# Side-chain swaps in a nanobody against a VapC toxin

The target is a type II toxin-antitoxin system VapC family toxin from unclassified Veillonella.

Target sequence: MNILLDTHILLWLLFDDSKLSNNCKNILSSQDTYIFFSVISLWEIEIKHNKYPDRFPYDAEIVYKLAKQSGLRLLSLSPENIFMIRTLTRTESAKAHHDPFDKIMISQAKAERMQFITHDELLLGYNEPCVSWV

Starting nanobody, numbered sequentially along the chain: QVQLQESGGGLVQPGGSLRLSCAASGSISSFLRLGWYRQDPGKGRELVALIIEGDLTNYAGSVKGRFTISRDNAKNTVYLEMSSLKPEDTAVYYCNAARQKTRYLRAFFWGQGTQVTVSS

This is the structural model for those sequences.
């Protein structure tokens, strides 16, 4: 099973495993699971690092190197990943969601037939079986 | 079990310099990352500096250009060279390390901390 991490799960894995749930840790320990991180997460991290260097002291290069050392695989962005954005639907009662980084990463997971794992309950508003709350 | 021991803290005047050391009870070449954090009373720990494979380093914005992290794998020691110290650098400084635990999960190790006080 191929898994795409959201940016928060990626950072928790690398820097603060106390925030990873037991369910998340069980998934990450499975032998038949391959873990990916998106180039979009690197972009998000670089933006936050430049804007808030004391709160986000990790730049994208250090995160990339640490993720690679941990055996995580980089998922590049394709045009098909972007085109998939138009297919995303939310349940009728869900709050609006405007984070373009999360939308693109969900679209990547859908297009690449991956499971997108997150701890953000707002993302459960997507009517997409590829989004898993952990 | 890896143990980390910090030393080199103390009282220093503004504009002064200190060198912190962190001795590890095992080989530091096996760690994915080594670093320094600091903590004010009643607040959470914040990252000061990281060093990873290939001696790639990362610094908090407030210390960039003033602090330098380095390591000596032969001595199993991580250093923090602090210069141009300011009163706001006053904190307990902690050594931190991470090692691969499973295929994707990490184990994190912390030292006991060393006090740095910058005051006139």
């Amino acid at each position: 099973m191929n898994i795409l991490l959201d940016t928060h799960i990626l950072l928790w894995l690398l820097f603060d495993d106390s925030k990873l749930s037991n369910n998340c840790k069980n998934i990450l320990s499975s032998q038949d699971t391959y873990i990916f991180f998106s180039v979009i997460s690197l972009w998000e991290i670089e933006i936050k690092h430049n804007k808030y260097p004391d709160r986000f002291p990790y730049d994208a290069e250090i995160v990339y190197k640490l993720a690679k050392q941990s055996g995580l695989r980089l998922l590049s962005l394709s045009p098909e990943n972007i085109f998939m954005i138009r297919t995303l639907t939310r349940t009728e009662s869900a709050k609006a969601h405007h984070d373009p980084f999360d939308k693109i990463m969900i679209s990547q997971a859908k297009a690449e037939r991956m499971q997108f794992i997150t701890h953000d309950e707002l993302l459960l508003g997507y009517n997409e079986p590829c989004v898993s709350w952990v | 079990q890896v143990q980390l021991q910090e030393s080199g803290g103390g009282l220093v005047q503004p504009g002064g310099s200190l060198r912190l050391s962190c001795a590890a009870s095992g080989s530091i070449s096996s760690f994915l990352r080594l670093g320094w954090y600091r903590q004010d009373p009643g607040k959470g720990r914040e990252l000061v500096a990281l060093i990873i494979e290939g001696d790639l380093t990362n610094y908090a914005g407030s210390v960039k250009g003033r602090f330098t992290i380095s390591r000596d794998n032969a001595k199993n020691t991580v250093y923090l060279e602090m210069s141009s110290l300011k009163p706001e650098d006053t904190a307990v400084y902690y050594c931190n390390a991470a090692r691969q635990k499973t295929r994707y999960l990490r184990a994190f190790f912390w030292g006991q901390g060393t006090q740095v006080t910058v005051s006139s």

Every structure and binding verdict here comes from computation, not from measurement.

## 1. Leu50→Met

The binder's Leu50, in CDR2, only grazes target Phe15, Tyr58 and Ile62. Real talk, is Leu50→Met bad news for binding?

Prediction: No, it's neutral news, and the starting design remains the running best. Methionine packs against those same residues, but binder Arg33 loses target Leu66, so gain and loss may cancel.

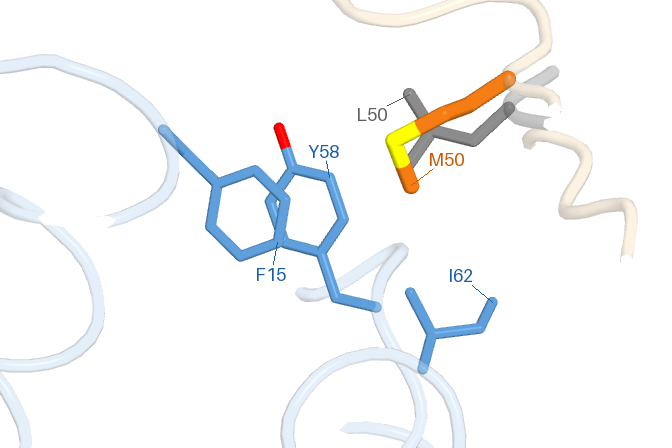
Leu50→Met beside target Phe15, Tyr58 and Ile62, with the old side chain gray, the new one orange and target residues blue. In every panel, a dashed line is a polar contact in that particular model; the text follows the consensus of the predictions, so the two can differ.

## 2. Tyr104→Met + Leu105→Arg

In the binder's CDR3, Tyr104 hydrogen-bonds to the backbone of target Thr33 and Ile35 and rests on Ile35, Gly71 and Leu72. Binder Leu105 lies against target Lys25 and Leu28. Does this pair help or hurt?

Prediction: It hurts, and is dropped. Met104 keeps hydrophobic contacts but loses the hydrogen bonds. Arg105 forms a salt bridge with target Asp17, yet sits near the like-charged Lys25. Either swap could be responsible.

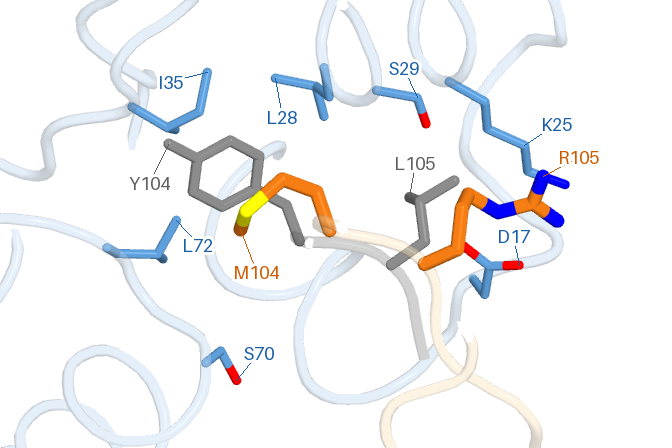
Tyr104→Met + Leu105→Arg near target Asp17, Lys25, Leu28, Ile35 and Leu72.

## 3. Tyr59→Val

The binder's Tyr59, in CDR2, just brushes target Pro57. Would Tyr59→Val be a step backward?

Prediction: No, more like standing still, so tyrosine stays. Valine makes no steady contact, and binder Ser62 loses its hydrogen bonds to target Asp54 at no evident cost. The ring probably contributes little.

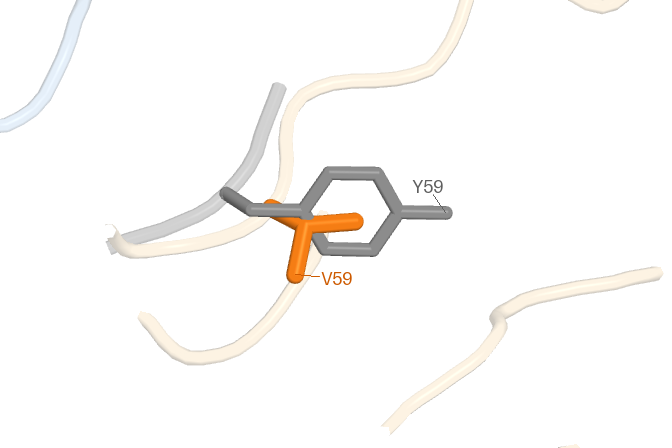
Tyr59→Val, with no target residue close enough to draw.

## 4. Leu50→Tyr

Binder Leu50 sits lightly against target Phe15, Tyr58 and Ile62. Does Leu50→Tyr make this a better binder?

Prediction: No, a worse one, and leucine stays. Tyrosine packs only on target Ile62, while binder Arg33, Leu56 and Asn58 each lose packing against the target. A site that accepts flexible methionine may be too cramped for a rigid ring.

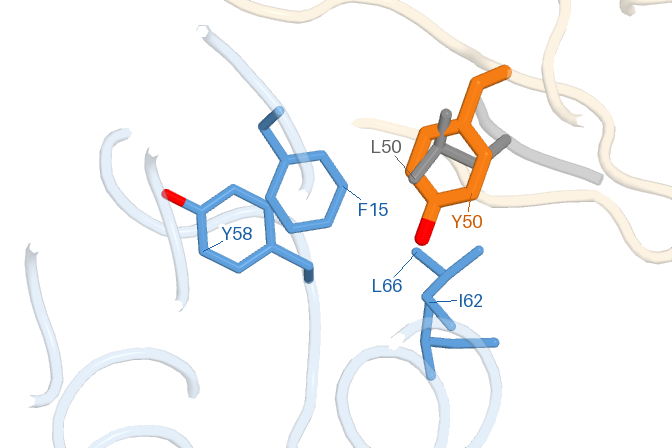
Leu50→Tyr among target Phe15, Tyr58, Ile62 and Leu66.

## 5. Arg103→Gln + Tyr104→Phe

Binder Arg103, in CDR3, hydrogen-bonds to the backbone of target Gln31 and Thr33 and leans on Tyr34, close to the like-charged Arg73. Binder Tyr104 bonds to the target backbone at Thr33 and Ile35. Are these swaps bad news?

Prediction: Yes, binding suffers, and neither is kept. Gln103 only skims target Ser70. Phe104 preserves the ring's packing but has no hydroxyl. Lost backbone hydrogen bonds are the likely cost, though the swaps cannot be judged separately.

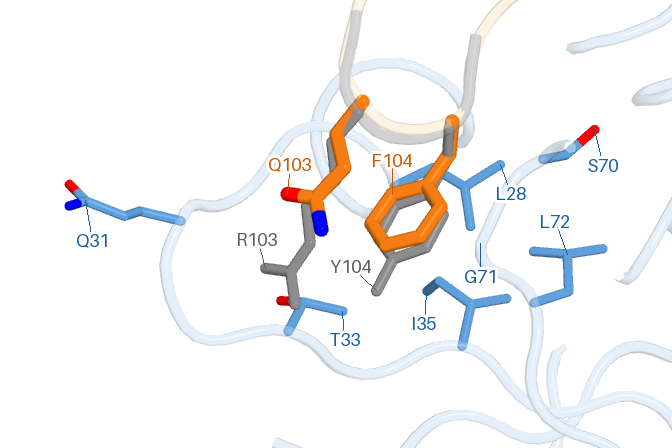
Arg103→Gln + Tyr104→Phe near target Gln31, Thr33, Ile35, Ser70 and Leu72.

## 6. Arg33→Tyr + Leu56→Tyr

Binder Arg33, in CDR1, lies on target Phe15 and Leu66. Binder Leu56, in CDR2, lies on target Glu61, Ile62 and Lys65. Does this pair help or hurt?

Prediction: It helps, and the mutant becomes the running best. Both tyrosines keep the earlier packing, and Tyr56 adds a hydrogen bond to target Glu61, although binder Glu53 loses its bond to target Gln69. That new bond may help, as may taking a charge off a hydrophobic patch; neither swap can claim the credit alone.

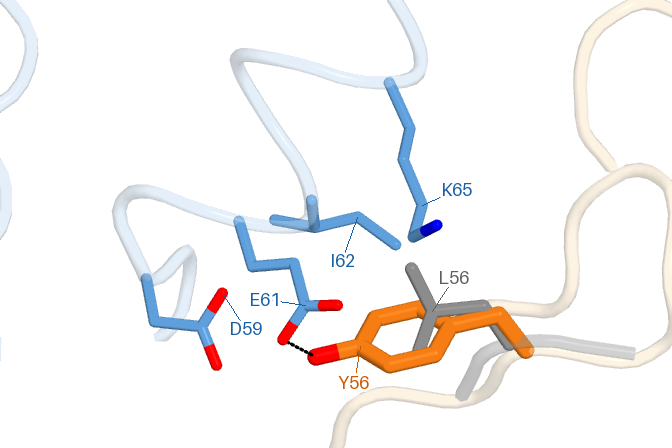
Leu56→Tyr beside target Asp59, Glu61, Ile62 and Lys65.

## 7. Asn58→Gly

The binder's Asn58, in CDR2, now hydrogen-bonds to target Asp59 and packs against Ile62. Would Asn58→Gly be a step backward?

Prediction: No, a step forward, and glycine joins the running best. It hardly reaches target Pro57 and Ile62, but binder Tyr59 gains a backbone-to-backbone hydrogen bond with Pro57, and binder Glu53 regains target Gln69. Removing bulk probably lets this strand settle against the target.

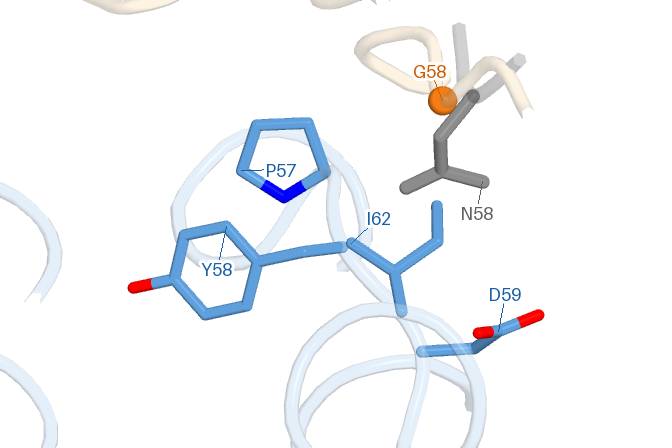
Asn58→Gly near target Pro57, Tyr58, Asp59 and Ile62.

## 8. Glu53→Asp + Phe108→Leu

Binder Glu53, in CDR2, hydrogen-bonds to target Gln69. Binder Phe108, in CDR3, covers target Leu14, Phe15 and Asp17. Do these swaps make a better binder?

Prediction: No, a worse one, so both are discarded. Asp53 loses the hydrogen bond, and Leu108 packs only on target Asp16. Both smaller side chains seem to fall short of their partners, and either could explain the decline.

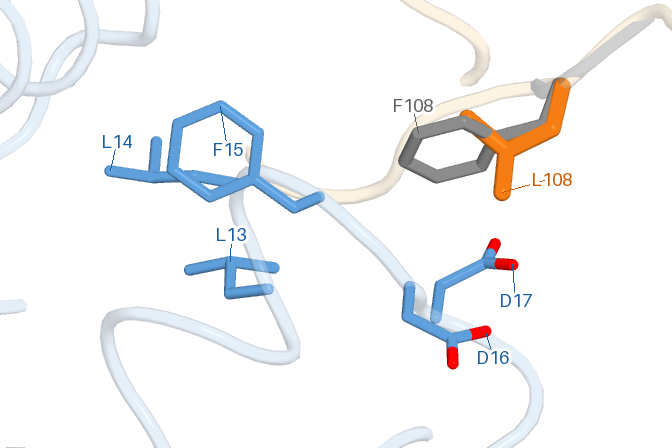
Phe108→Leu near target Leu14, Phe15, Asp16 and Asp17.

## 9. Leu105→Phe

Binder Leu105 rests on target Lys25 and Leu28. Real talk, is Leu105→Phe bad news?

Prediction: No, it's neutral news, and leucine stays. The ring also reaches target Leu13 and Ser29, but binder Tyr104 loses its bond to the backbone of target Ile35. Wider packing may be offset by disturbing that neighbor.

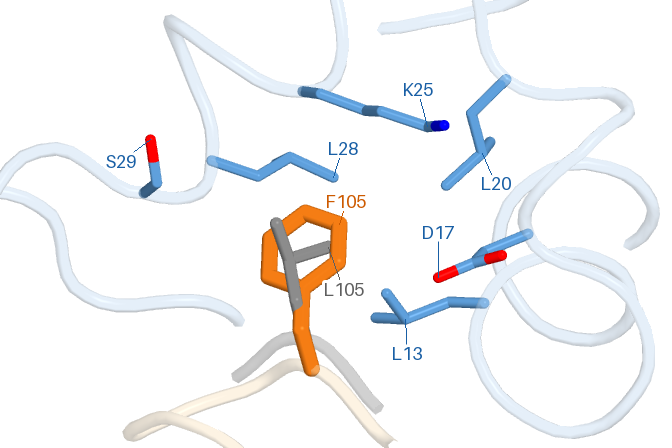
Leu105→Phe beside target Leu13, Lys25, Leu28 and Ser29.

## 10. Tyr104→Ser + Phe108→Tyr

Binder Tyr104 bonds to the target backbone and packs on Ile35, Gly71 and Leu72, while binder Phe108 covers target Leu14, Phe15 and Asp17. Does this pair help or hurt?

Prediction: It hurts, and the running best is unchanged. Ser104 makes only glancing contacts, and Tyr108 loses target Leu14. Serine has a hydroxyl but presumably lacks the reach and bulk to replace tyrosine, though the second swap may share the blame.

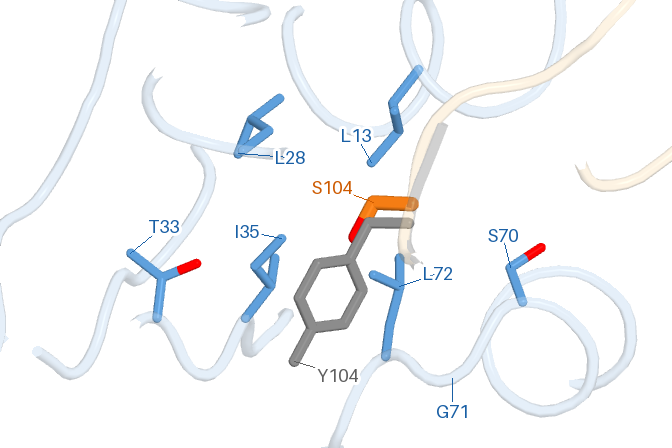
Tyr104→Ser near target Thr33, Ile35, Gly71 and Leu72.

## 11. Tyr59→Arg

Binder Tyr59 now holds target Pro57 through a backbone-to-backbone hydrogen bond. Would Tyr59→Arg be a step backward?

Prediction: No, more like standing still, and the swap is not kept. Arginine makes the same bond, which does not involve the side chain.

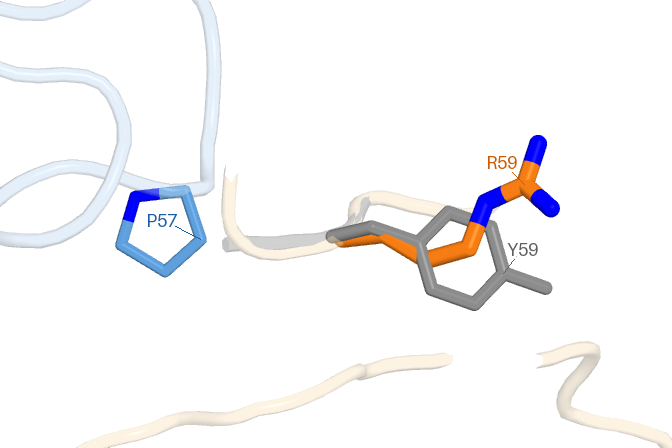
Tyr59→Arg beside target Pro57.

## 12. Gly58→Ala

Binder Gly58 has only faint contact with target Pro57 and Ile62. Does Gly58→Ala make a better binder?

Prediction: No, it's no different, so glycine stays. Alanine also brushes target Tyr58. Binder Ala60 gains packing on target Pro57 as binder Tyr59 loses its bond there. A methyl group seems small enough to fit.

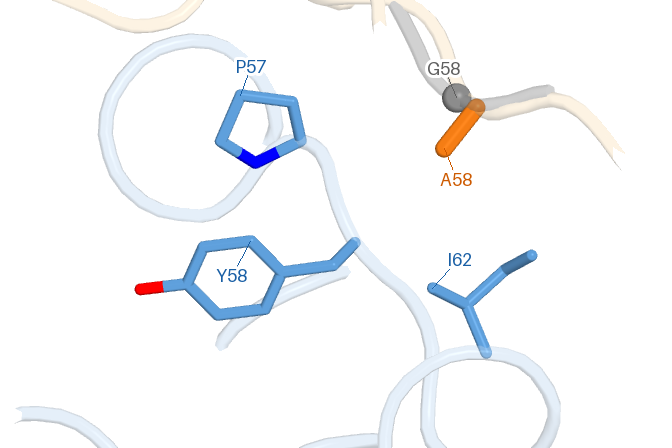
Gly58→Ala near target Pro57, Tyr58 and Ile62.

## 13. Ile52→Phe

Binder Ile52, in CDR2, nestles against Ile62, Lys65 and Leu66 on a target helix. Is Ile52→Phe bad news for binding?

Prediction: Yes, binding suffers badly, and the mutant is rejected. Phenylalanine loses target Ile62, binder Tyr59 loses its bond to target Pro57, and distant binder Arg103 leaves target Tyr34. Despite some new CDR1 contacts, the ring probably shifts the binder out of its fit.

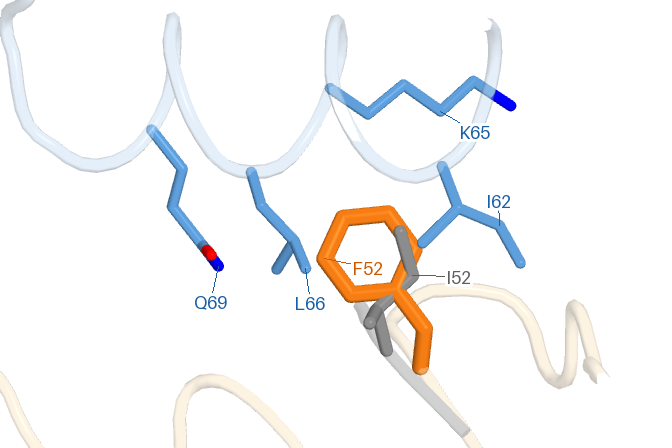
Ile52→Phe against target Ile62, Lys65, Leu66 and Gln69.

## 14. Ile52→Leu

Binder Ile52 packs on target Ile62, Lys65 and Leu66, and leucine is its isomer. Does Ile52→Leu help or hurt?

Prediction: It hurts, so isoleucine stays. Leucine touches the same residues, and binder Tyr56 regains target Glu61, but the binder's hydrogen bonds to target Gln69 and Pro57 disappear. Together with the phenylalanine result, this suggests that isoleucine's branched shape matters.

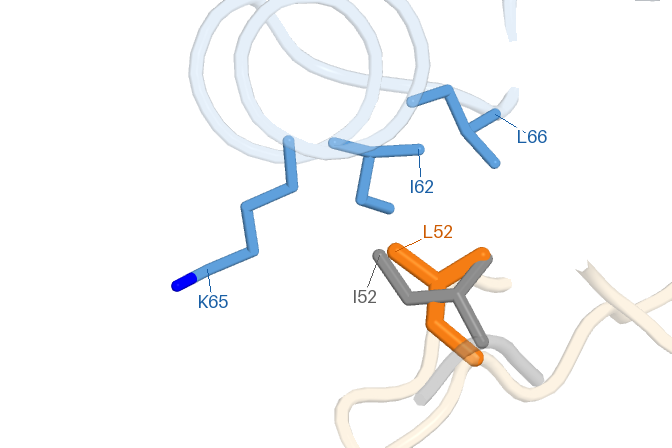
Ile52→Leu against target Ile62, Lys65 and Leu66.

## 15. Tyr59→Ile

Binder Tyr59 meets target Pro57 backbone to backbone. Would Tyr59→Ile be a step backward?

Prediction: No, it amounts to standing still, and tyrosine remains. The backbone bond survives, though binder Leu50 slips off target Phe15. As with valine and arginine, side-chain identity appears to matter little.

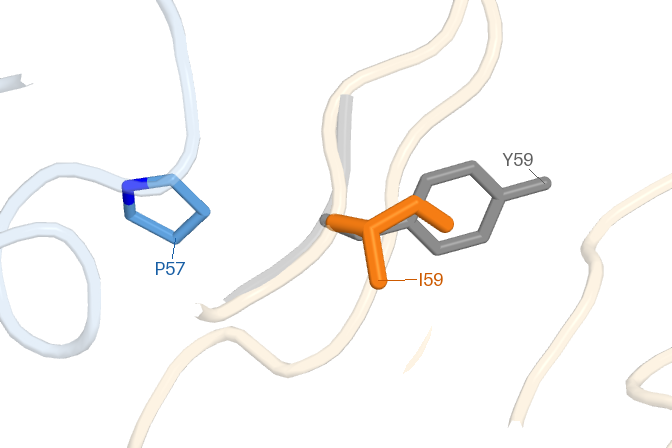
Tyr59→Ile beside target Pro57.

## 16. Arg106→Leu

Binder Arg106, in CDR3, hydrogen-bonds to target Ser70 and the backbone of Leu14 and Leu66, and packs on Leu14. Does Arg106→Leu make a better binder?

Prediction: Yes, it does, and this becomes the running best. Leucine keeps only the packing on target Leu14, and binder Tyr104 loses its bond to target Ile35. However, binder Leu32 settles on target Gln69 and Ser70, and binder Tyr33 bonds to the Leu14 backbone. Arginine's hydrogen bonds may not have repaid the cost of burying its charge among leucines.

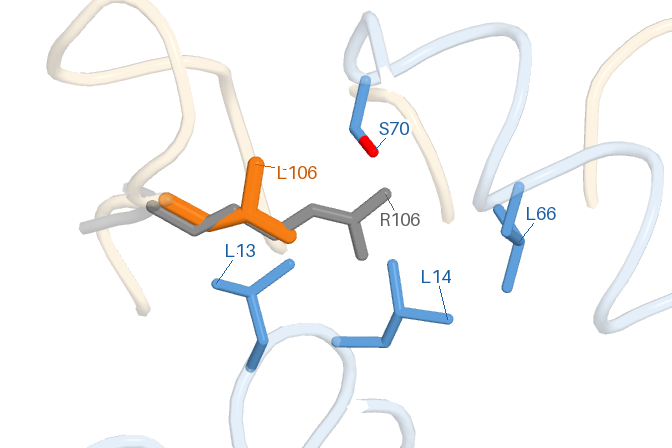
Arg106→Leu among target Leu13, Leu14, Leu66 and Ser70.

## 17. Tyr33→Val

Binder Tyr33 bonds to the backbone of target Leu14 and packs on Phe15 and Leu66. Real talk, is Tyr33→Val bad news?

Prediction: No, it's neutral news, and tyrosine stays. Valine keeps only target Leu66, and binder Glu53 loses target Gln69. The contacts do not explain why these losses cost so little.

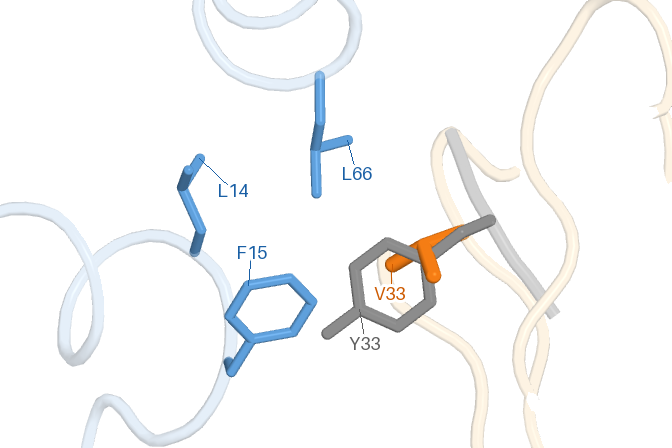
Tyr33→Val near target Leu14, Phe15 and Leu66.

## What does this target want from a binder?

The best design carries Arg33→Tyr + Leu56→Tyr + Asn58→Gly + Arg106→Leu. It is predicted to bind far better than the start, with a confidently modelled interface.

Final sequence: QVQLQESGGGLVQPGGSLRLSCAASGSISSFLYLGWYRQDPGKGRELVALIIEGDYTGYAGSVKGRFTISRDNAKNTVYLEMSSLKPEDTAVYYCNAARQKTRYLLAFFWGQGTQVTVSS

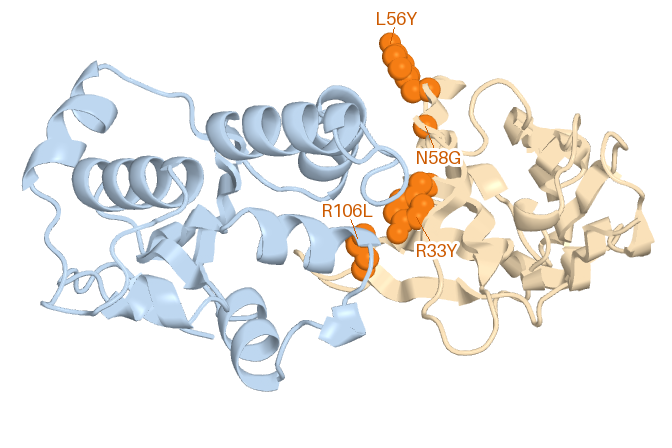
The final complex, with the target pale blue, the binder pale orange and side chains that differ from the start as orange spheres.

The predictions favor uncharged, largely hydrophobic side chains over target Leu14, Phe15 and Leu66: leucine at binder position 106, tyrosine or valine at 33, and leucine or methionine at 50. Against the target helix bearing Lys65, they favor isoleucine at binder 52, with tyrosine at 56 supported only as part of a pair. Binder 58 does best as glycine or alanine, while 59 accepts varied side chains.

In the binder's CDR3, the models favor retaining Arg103 and Tyr104 for their bonds to the target backbone, and Phe108 for its packing, although these were only ever swapped in pairs. The same caveat applies to Glu53 in CDR2. Binder 105 takes leucine or phenylalanine.

The predictions argue against tyrosine at binder 50, leucine or especially phenylalanine at 52, asparagine at 58 and arginine at 106. Here a close fit appears to be worth more than extra hydrogen bonds.